Designing a nanobody against 4a-hydroxytetrahydrobiopterin dehydratase

The target was 4a-hydroxytetrahydrobiopterin dehydratase from a Gammaproteobacteria bacterium.

Target sequence: MTALADRDIEPLSKASKSPSTEEIKELLNEIPSWKVNYSIDGKYYYLERKFKCSAYPAVISFHNQVAELAETVQHHPEMITEYHYLTVKWWSHSVGGLHVNDFIMAAKCDQIHNTV

Starting nanobody, numbered sequentially along the chain: DVQLVESGGGLVNPGGSLRLSCAASGRTFSILAVGWFRQAPGKEREFVVAIPVVPNSADAVSLEGRFTISRDNAKNTVYLQINSLRPEDTAVYYCASLSDLNGMPLTSPEAWDYWGQGTLVTVSS

Modelled complex:
């Protein structure tokens, strides 16, 4: 089995669908620091993690690495920078919530954070 | 299948508080989220609030200053705390469960797979 962080994101199509709840639970086991939330308007679910960094320059460096990865794979997150924190949110607009790609990107964020 | 039983409804004075419970049984491991709707006489069901119940989710979510939904996965129970009750809150309150994502907004009753029988909340005027 390929580790989640090492997987390539999958192409999206009209046939793309969200993982089942059982699959979501299995995927979350590989990214235990991430939470499932829903948007305030109730229209989509997303994955969220608040990462602690040592200082504000480390927050910005981490942000830029996630942004560079996101641009490379053409799947982009919402990010919020704070003095010691980067909050990252993943969801897929095309399926109105969670896709396996969001879990892959969450795992890649964890890998980036572990190397900084 | 999932069975849902609401409890905690009743008659309360304006400005009071009430805590509703939604106990789930059956295939509870398959539930992604639990939500609350309400239906006043002559009106459509109205979405109130929801919470994911997977382990990697918050234990509580507050909506506006009056509604807080919380979960206790060990008891397969979700709670709705309603504060500062108004006569306009009078309705039958229903809990619902969602087993798998289906692309529909949580505010739509059609997104939800299983429903309880409801519990009546009456706020005196």
């Amino acid at each position: 089995m390929t580790a989640l962080a090492d997987r390539d994101i999958e192409p999206l199509s009209k046939a793309s669908k969200s993982p089942s709840t059982e699959e979501i639970k299995e995927l979350l086991n590989e990214i235990p620091s991430w939470k499932v939330n829903y948007s305030i308007d109730g229209k989509y679910y997303y994955l969220e993690r608040k990462f602690k960094c040592s200082a504000y320059p480390a927050v910005i460096s981490f942000h830029n690495q996630v942004a560079e990865l996101a641009e490379t794979v053409q799947h982009h997150p919402e990010m919020i920078t704070e003095y010691h924190y980067l909050t990252v949110k993943w969801w897929s607009h095309s399926v109105g919530g969670l896709h396996v790609n969001d879990f892959i990107m969450a795992a890649k964020c964890d890998q980036i954070h572990n190397t900084v | 299948d999932v069975q849902l039983v609401e409890s905690g409804g009743g008659l309360v004075n304006p400005g009071g508080s009430l805590r509703l419970s939604c106990a789930a049984s059956g295939r509870t491991f398959s539930i992604l989220a639990v939500g609350w709707f309400r239906q006043a006489p002559g009106k459509e069901r109205e979405f109130v609030v929801a919470i994911p119940v997977v382990p990697n989710s918050a234990d509580a979510v507050s909506l506006e200053g009056r509604f807080t939904i919380s979960r206790d996965n060990a008891k397969n129970t979700v709670y709705l705390q309603i504060n500062s009750l108004r006569p306009e809150d009078t309705a039958v309150y229903y809990c619902a469960s969602l087993s798998d994502l289906n692309g529909m907004p949580l505010t739509s009753p059609e997104a939800w797979d299983y429903w309880g029988q409801g519990t009546l909340v009456t706020v005196s005027s």

Every structure and binding effect described here was computed, not measured.

We began with V54T+L101F+L106S, and this mutant ranked far worse than the starting design, which remained the incumbent. The binder's Val54, in CDR2, had rested against the target's Lys25, Leu28 and Val36. In CDR3, Leu101 and Leu106 had both touched the target's Tyr45, with Leu106 also covering Tyr38 and Gly42. Making two hydrophobic contacts polar and enlarging another could have been costly, but no reliable complex emerged to inspect.

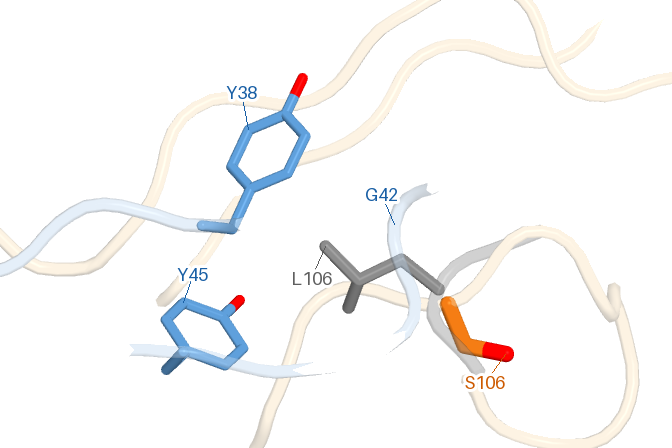
L106S, laid onto the earlier pose near target Tyr38, Gly42 and Tyr45, with the old side chain gray, the new one orange and target residues blue. Throughout, dashed lines are the polar contacts of just the one model drawn; only those that persist from model to model count as bonds in the text.

Next came F29S+P55D, which was predicted to bind more tightly. In CDR1, Ser29 gave up phenylalanine's contact with the target's helical Glu22 but kept the backbone hydrogen bond to Lys25. In CDR2, Pro55 had only grazed the target, whereas Asp55 lay against its Lys35 and hydrogen-bonded to the Val36 backbone. An acid beside a lysine was plausibly favorable, although neighboring binder Asn56 lost bonds to the target's Pro32 and Trp34. Both edits were carried forward in the new incumbent.

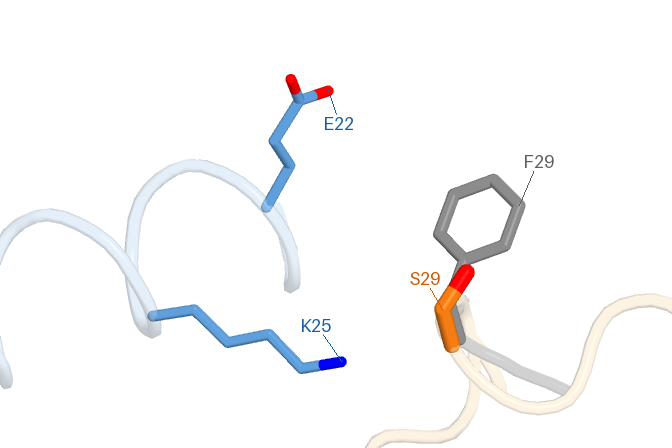
F29S beside target Glu22 and Lys25.

The mutant I31V+P52V+L106Y+T107R ranked worse. The binder's Val31 and Arg107 stayed at the fringe, and Val52 met the same target strand residues as proline: Val36, Asn37 and Tyr45. Binder Tyr106 gained a hydrogen bond to the target's Ser39 backbone but lost leucine's contact with Tyr45. That trade may have been a poor one, though no edit was isolated.

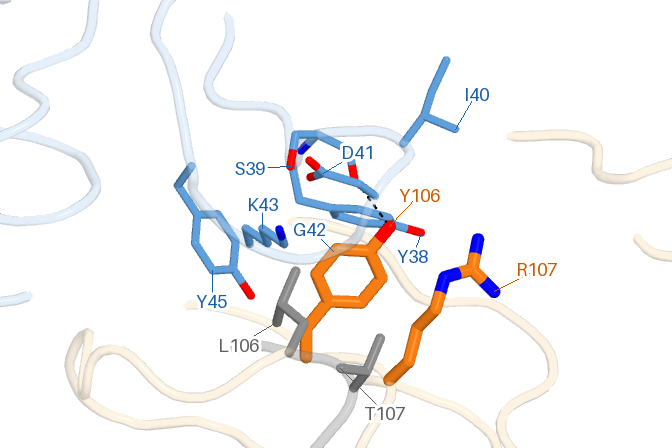
L106Y+T107R near target Tyr38, Ser39, Ile40, Asp41, Gly42 and Tyr45.

With P52E+V54D+L101F+T107E came a large predicted loss, and the complex could not be placed with confidence. The binder's Pro52 and Val54 had sat against a largely nonpolar target patch around Val36, where carboxylates would probably pay for shedding water. Phenylalanine again replaced binder Leu101, which had fitted among the target's Ser18, Ile24, Tyr45 and Leu98, so crowding there was another possibility.

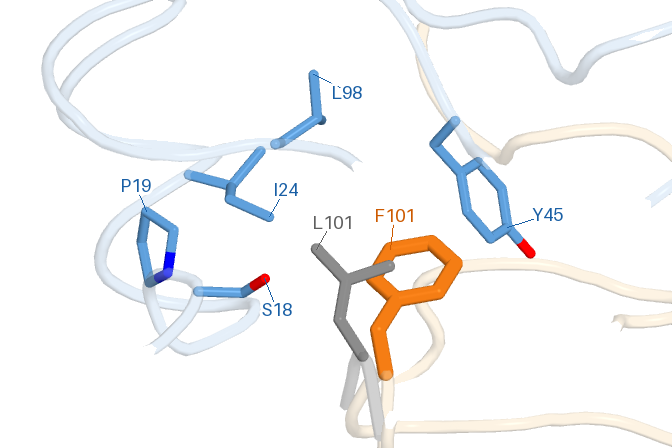
L101F, laid onto the earlier pose among target Ser18, Pro19, Ile24, Tyr45 and Leu98.

S30G+D55S+S57Y was predicted to bind more weakly. Binder Gly30 remained peripheral, Ser55 preserved aspartate's contacts, and Tyr57 leaned on the target's Lys35 while bonding to the Ser33 backbone. The binder's Asp59 even gained a salt bridge to Lys35, although its Phe47 left the target's Tyr38. These mostly added contacts did not explain the loss.

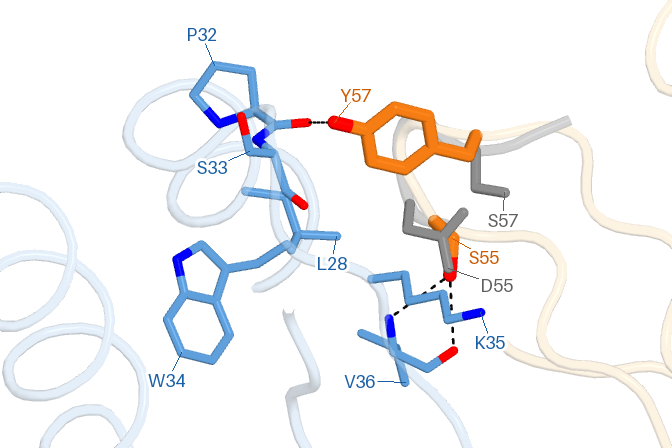
D55S+S57Y near target Pro32, Ser33, Trp34, Lys35 and Val36.

The pair P52S+L98K ranked far worse. Binder Ser52 made a hydrogen bond to the target's Val36 backbone but no longer touched Asn37 or Tyr45. In CDR3, Lys98 still lay against the target's Tyr45, now bringing a charge where leucine had been. Both edits made the surface facing that ring more polar, which suggested that nonpolar cover mattered more than an extra bond.

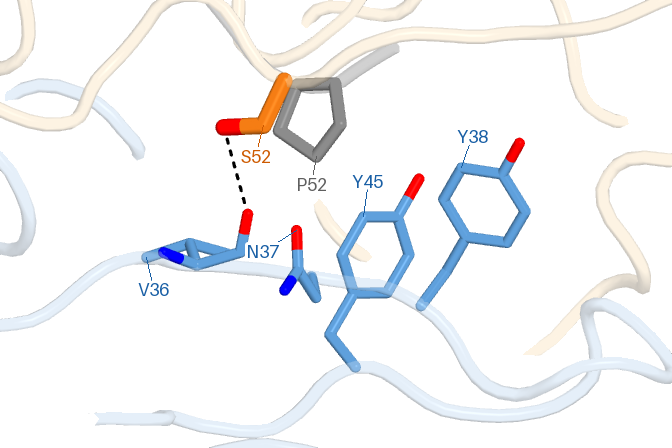
P52S facing target Val36, Asn37, Tyr38 and Tyr45.

For L32N+S99Y+L106D, the predicted loss was large. The binder shifted, and its Asn32 left the target's Tyr45 for Thr21 and Lys25. Binder Tyr99 bonded to the target's Glu22 in place of serine's backbone bond to Thr21. Asp106 of the binder only brushed the target's Tyr38, having lost Tyr45 and the backbone pairing with Gly42. Removing two leucines from Tyr45 was a likely cause.

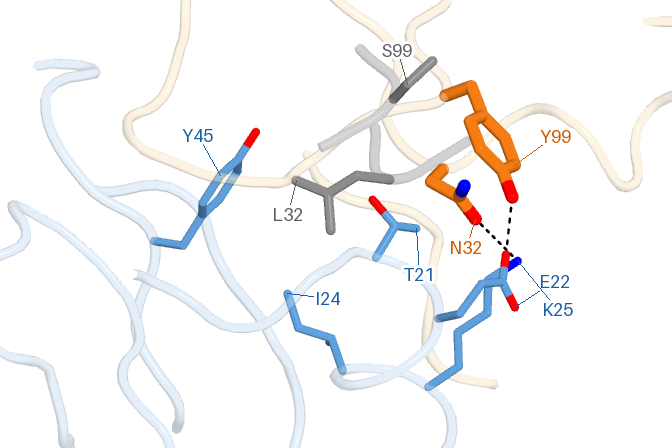
L32N+S99Y near target Thr21, Glu22, Ile24, Lys25 and Tyr45.

S29R+D100Y also ranked far worse, with no trustworthy binding arrangement. In CDR3, Asp100 had hydrogen-bonded to both the side chain and backbone of the target's Thr21, a helix-capping kind of role that tyrosine would struggle to fill. Binder Arg29 might also have placed positive charge near the target's Lys25. Either could have contributed.

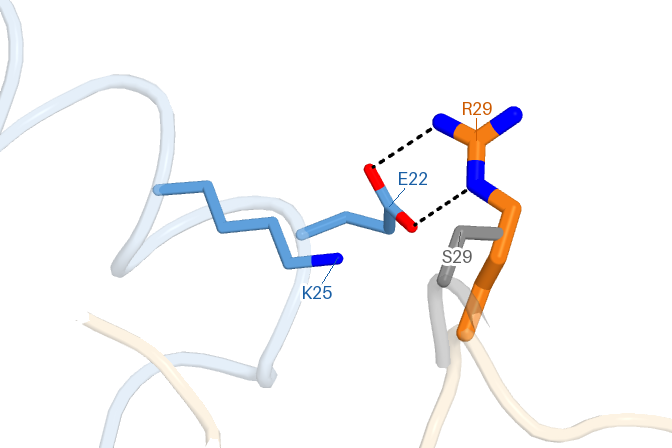
S29R beside target Glu22 and Lys25.

We then came to P52V+S99R+L101A, a predicted gain. Binder Val52 kept proline's contacts with the target's Val36, Asn37 and Tyr45, and Arg99 kept the bond to Thr21, which used the binder's backbone. Binder Ala101 still touched the target's Tyr45 but withdrew from Ser18, Ile24 and Leu98. A smaller residue may have let CDR3 settle more comfortably, though the contacts alone did not account for the gain. This became the incumbent, with all three edits retained.

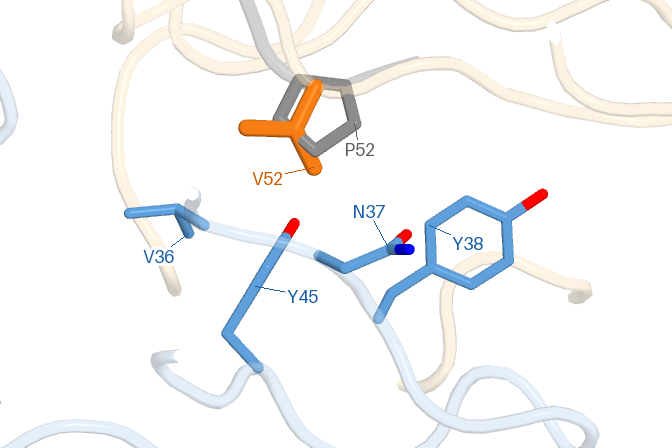
P52V facing target Val36, Asn37, Tyr38 and Tyr45.

L32N+S57N+L98Y was predicted to bind much more weakly, and its docking was uncertain. The binder's Leu32 had bridged the target's Thr21 and Tyr45, Ser57 had touched Lys35, and the binder's Leu98 had only grazed Tyr45. Asparagine at binder position 32 had now appeared in two heavy losses, consistent with a preference for a hydrophobic residue there.

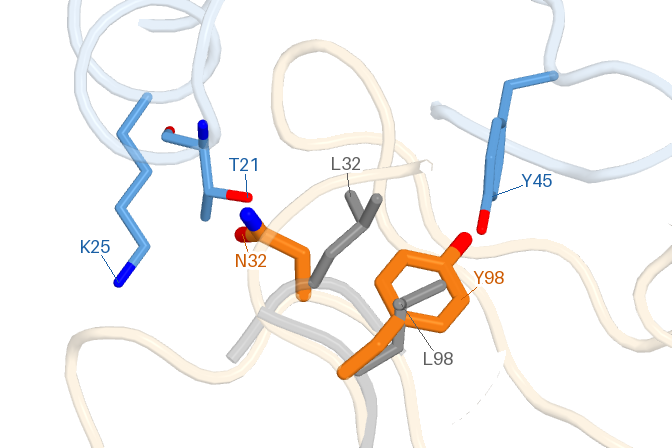
L32N+L98Y, laid onto the earlier pose near target Thr21, Lys25 and Tyr45.

The combination L32V+D59W+P105I ranked far worse, again without a dependable structure. Valine shortened the binder's reach from position 32 toward the target's Tyr45, and tryptophan removed the acid that had formed a salt bridge with the target's Lys35. Isoleucine replaced a CDR3 proline resting on the target's Lys43, perhaps loosening the binder loop. Their effects could not be separated.

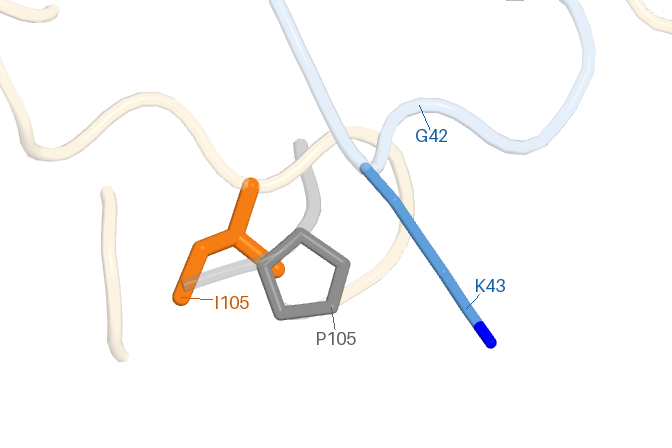
P105I, laid onto the earlier pose beside target Gly42 and Lys43.

L32Y+A33Y brought a large predicted loss. Binder Leu32 had already occupied the space by the target's Thr21 and Tyr45, while Ala33 had made no steady target contact. Two adjacent aromatic rings may have overfilled this part of CDR1, although the modelled complex was too uncertain to show it.

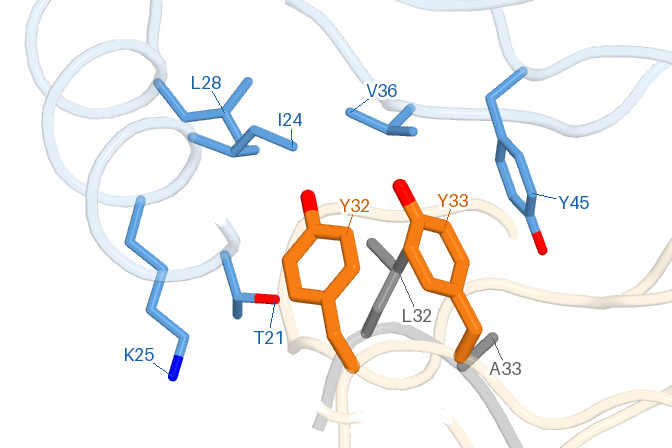
L32Y+A33Y near target Thr21, Ile24, Lys25, Leu28, Val36 and Tyr45.

The mutant V52P+D55G was predicted to bind more weakly. The restored binder Pro52 touched the target's Tyr38 rather than Tyr45, and Gly55 lost aspartate's contacts with Lys35 and Val36. Binder Ala50 also lost its backbone bond to the target's Tyr38, and Val54 slipped off Ile24 and Val36. Despite some new contacts, CDR2 seemed less well seated, perhaps because glycine added flexibility.

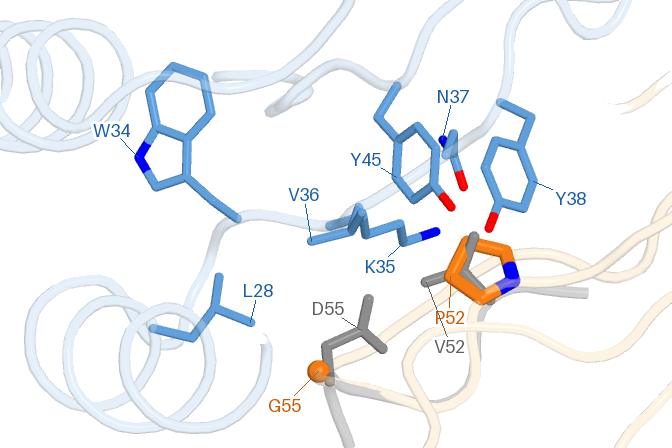
V52P+D55G near target Leu28, Lys35, Val36, Asn37, Tyr38 and Tyr45.

L32F+D59N ranked worse. Binder Phe32 kept the target's Thr21 and Tyr45 and added Ile24, while Asn59 exchanged the salt bridge to Lys35 for a hydrogen bond to Asn37. Meanwhile, binder Ala50 lost its hold on the target's Tyr38. The larger ring may have nudged CDR2 away, or the missing charge may have mattered.

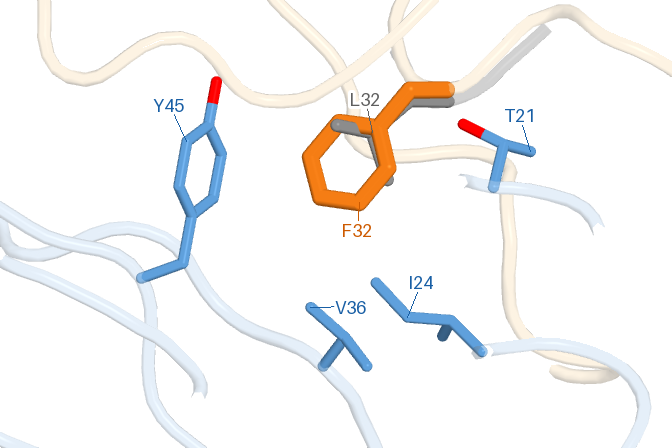
L32F among target Thr21, Ile24, Val36 and Tyr45.

A50I+D100S was predicted to bind far more weakly, and the binder moved on the target. Its Ile50 still touched the target's Tyr38 but lacked alanine's backbone bond. Binder Ser100 lost the target's Ser20 and both bonds to Thr21, and Val52 came away from Asn37 and Tyr45. Added bulk at the strand and a lost acid at the helix probably disturbed separate anchors.

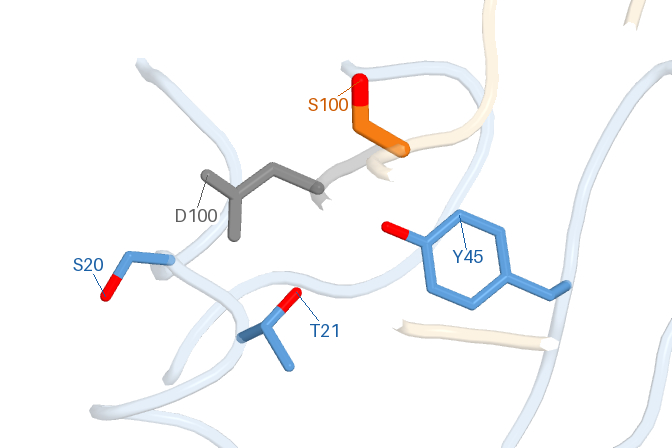
D100S near target Ser20, Thr21 and Tyr45.

For S30F+D55L+R99S+L106Y, the ranking was far worse, and no convincing complex formed. The edits put a ring at the binder's peripheral position 30, removed Asp55's side chain from beside the target's Lys35, and reverted Arg99. Tyrosine also returned at binder position 106, where it had earlier lost the target's Tyr45. That recurrence raised suspicion without establishing a cause.

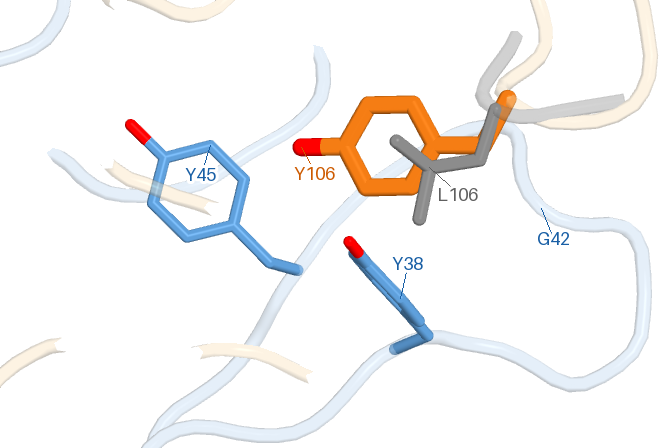
L106Y near target Tyr38, Gly42 and Tyr45.

A33S+D55P+N102G+L106I was predicted to bind more tightly and became the incumbent. Binder Ser33 hydrogen-bonded to the target's Tyr45, and Gly102 made a backbone bond to Ser18, both from positions previously without steady contact. Binder Ile106 preserved all of leucine's contacts, while the restored Pro55 rested on the target's Lys25. As the binder shifted, its Ser29 and Ser30 bonded to the target's Glu22 and Thr21, and Asp100 lost its bond to the Thr21 backbone. Small residues may have allowed a closer fit, but the credit belonged to the whole set.

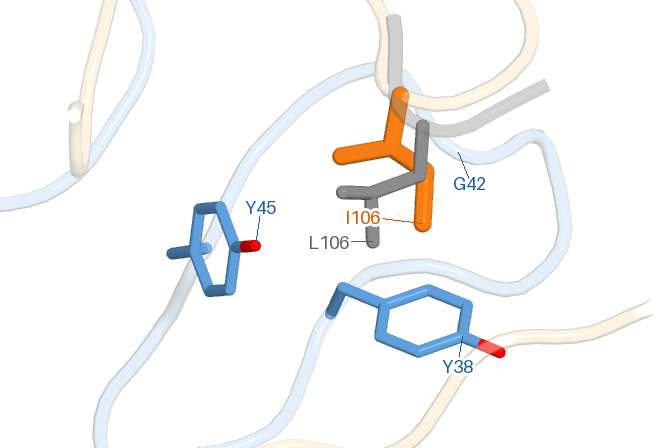
L106I against target Tyr38, Gly42 and Tyr45.

That mutant was the best overall. It carried F29S+A33S+P52V+S99R+L101A+N102G+L106I, ranked far better than the start, and had a confidently predicted interface.

Final sequence: DVQLVESGGGLVNPGGSLRLSCAASGRTSSILSVGWFRQAPGKEREFVVAIVVVPNSADAVSLEGRFTISRDNAKNTVYLQINSLRPEDTAVYYCASLRDAGGMPITSPEAWDYWGQGTLVTVSS

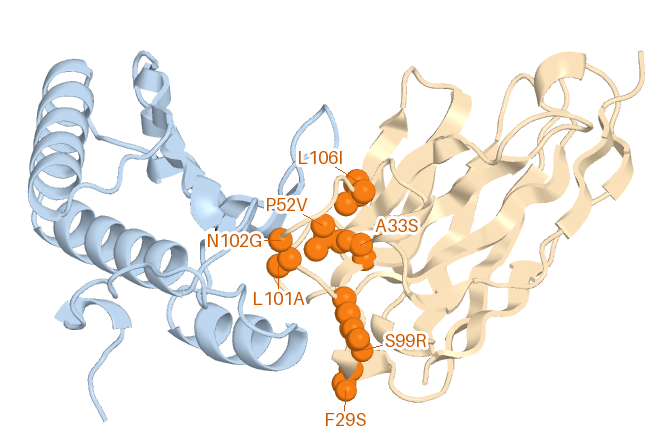
The final complex, with the target pale blue, the binder pale orange and side chains that differ from the start as orange spheres.

What, then, did this target want? The predictions favored aliphatic cover over its strand residues Val36, Tyr38 and Tyr45, supplied by the binder's Leu32, Ala50, Val52, Val54, Leu98 and leucine or isoleucine at 106. Around that patch, they favored small residues and backbone hydrogen bonds. Binder Ser29, Ser30 and Ser33 engaged the target's helix and Tyr45, and the backbones of binder Ala50, Asn56 and Ile106 bonded to the target's Tyr38, Val36 and Gly42. In CDR3, Ala101, Gly102 and Gly103 bonded through their backbones to the target's Leu98, Ser18 and Val95.

The predictions disfavored mutants with polar or charged replacements in the hydrophobic patch, aromatic rings at binder positions 32, 33, 101 or 106, or replacements of binder Asp59 or Asp100. Because edits always came in groups, these were trends rather than verdicts on single residues. Overall, the predictions favored a snug nonpolar center with small polar residues around it, and extra bulk or contacts alone were no assurance of a gain.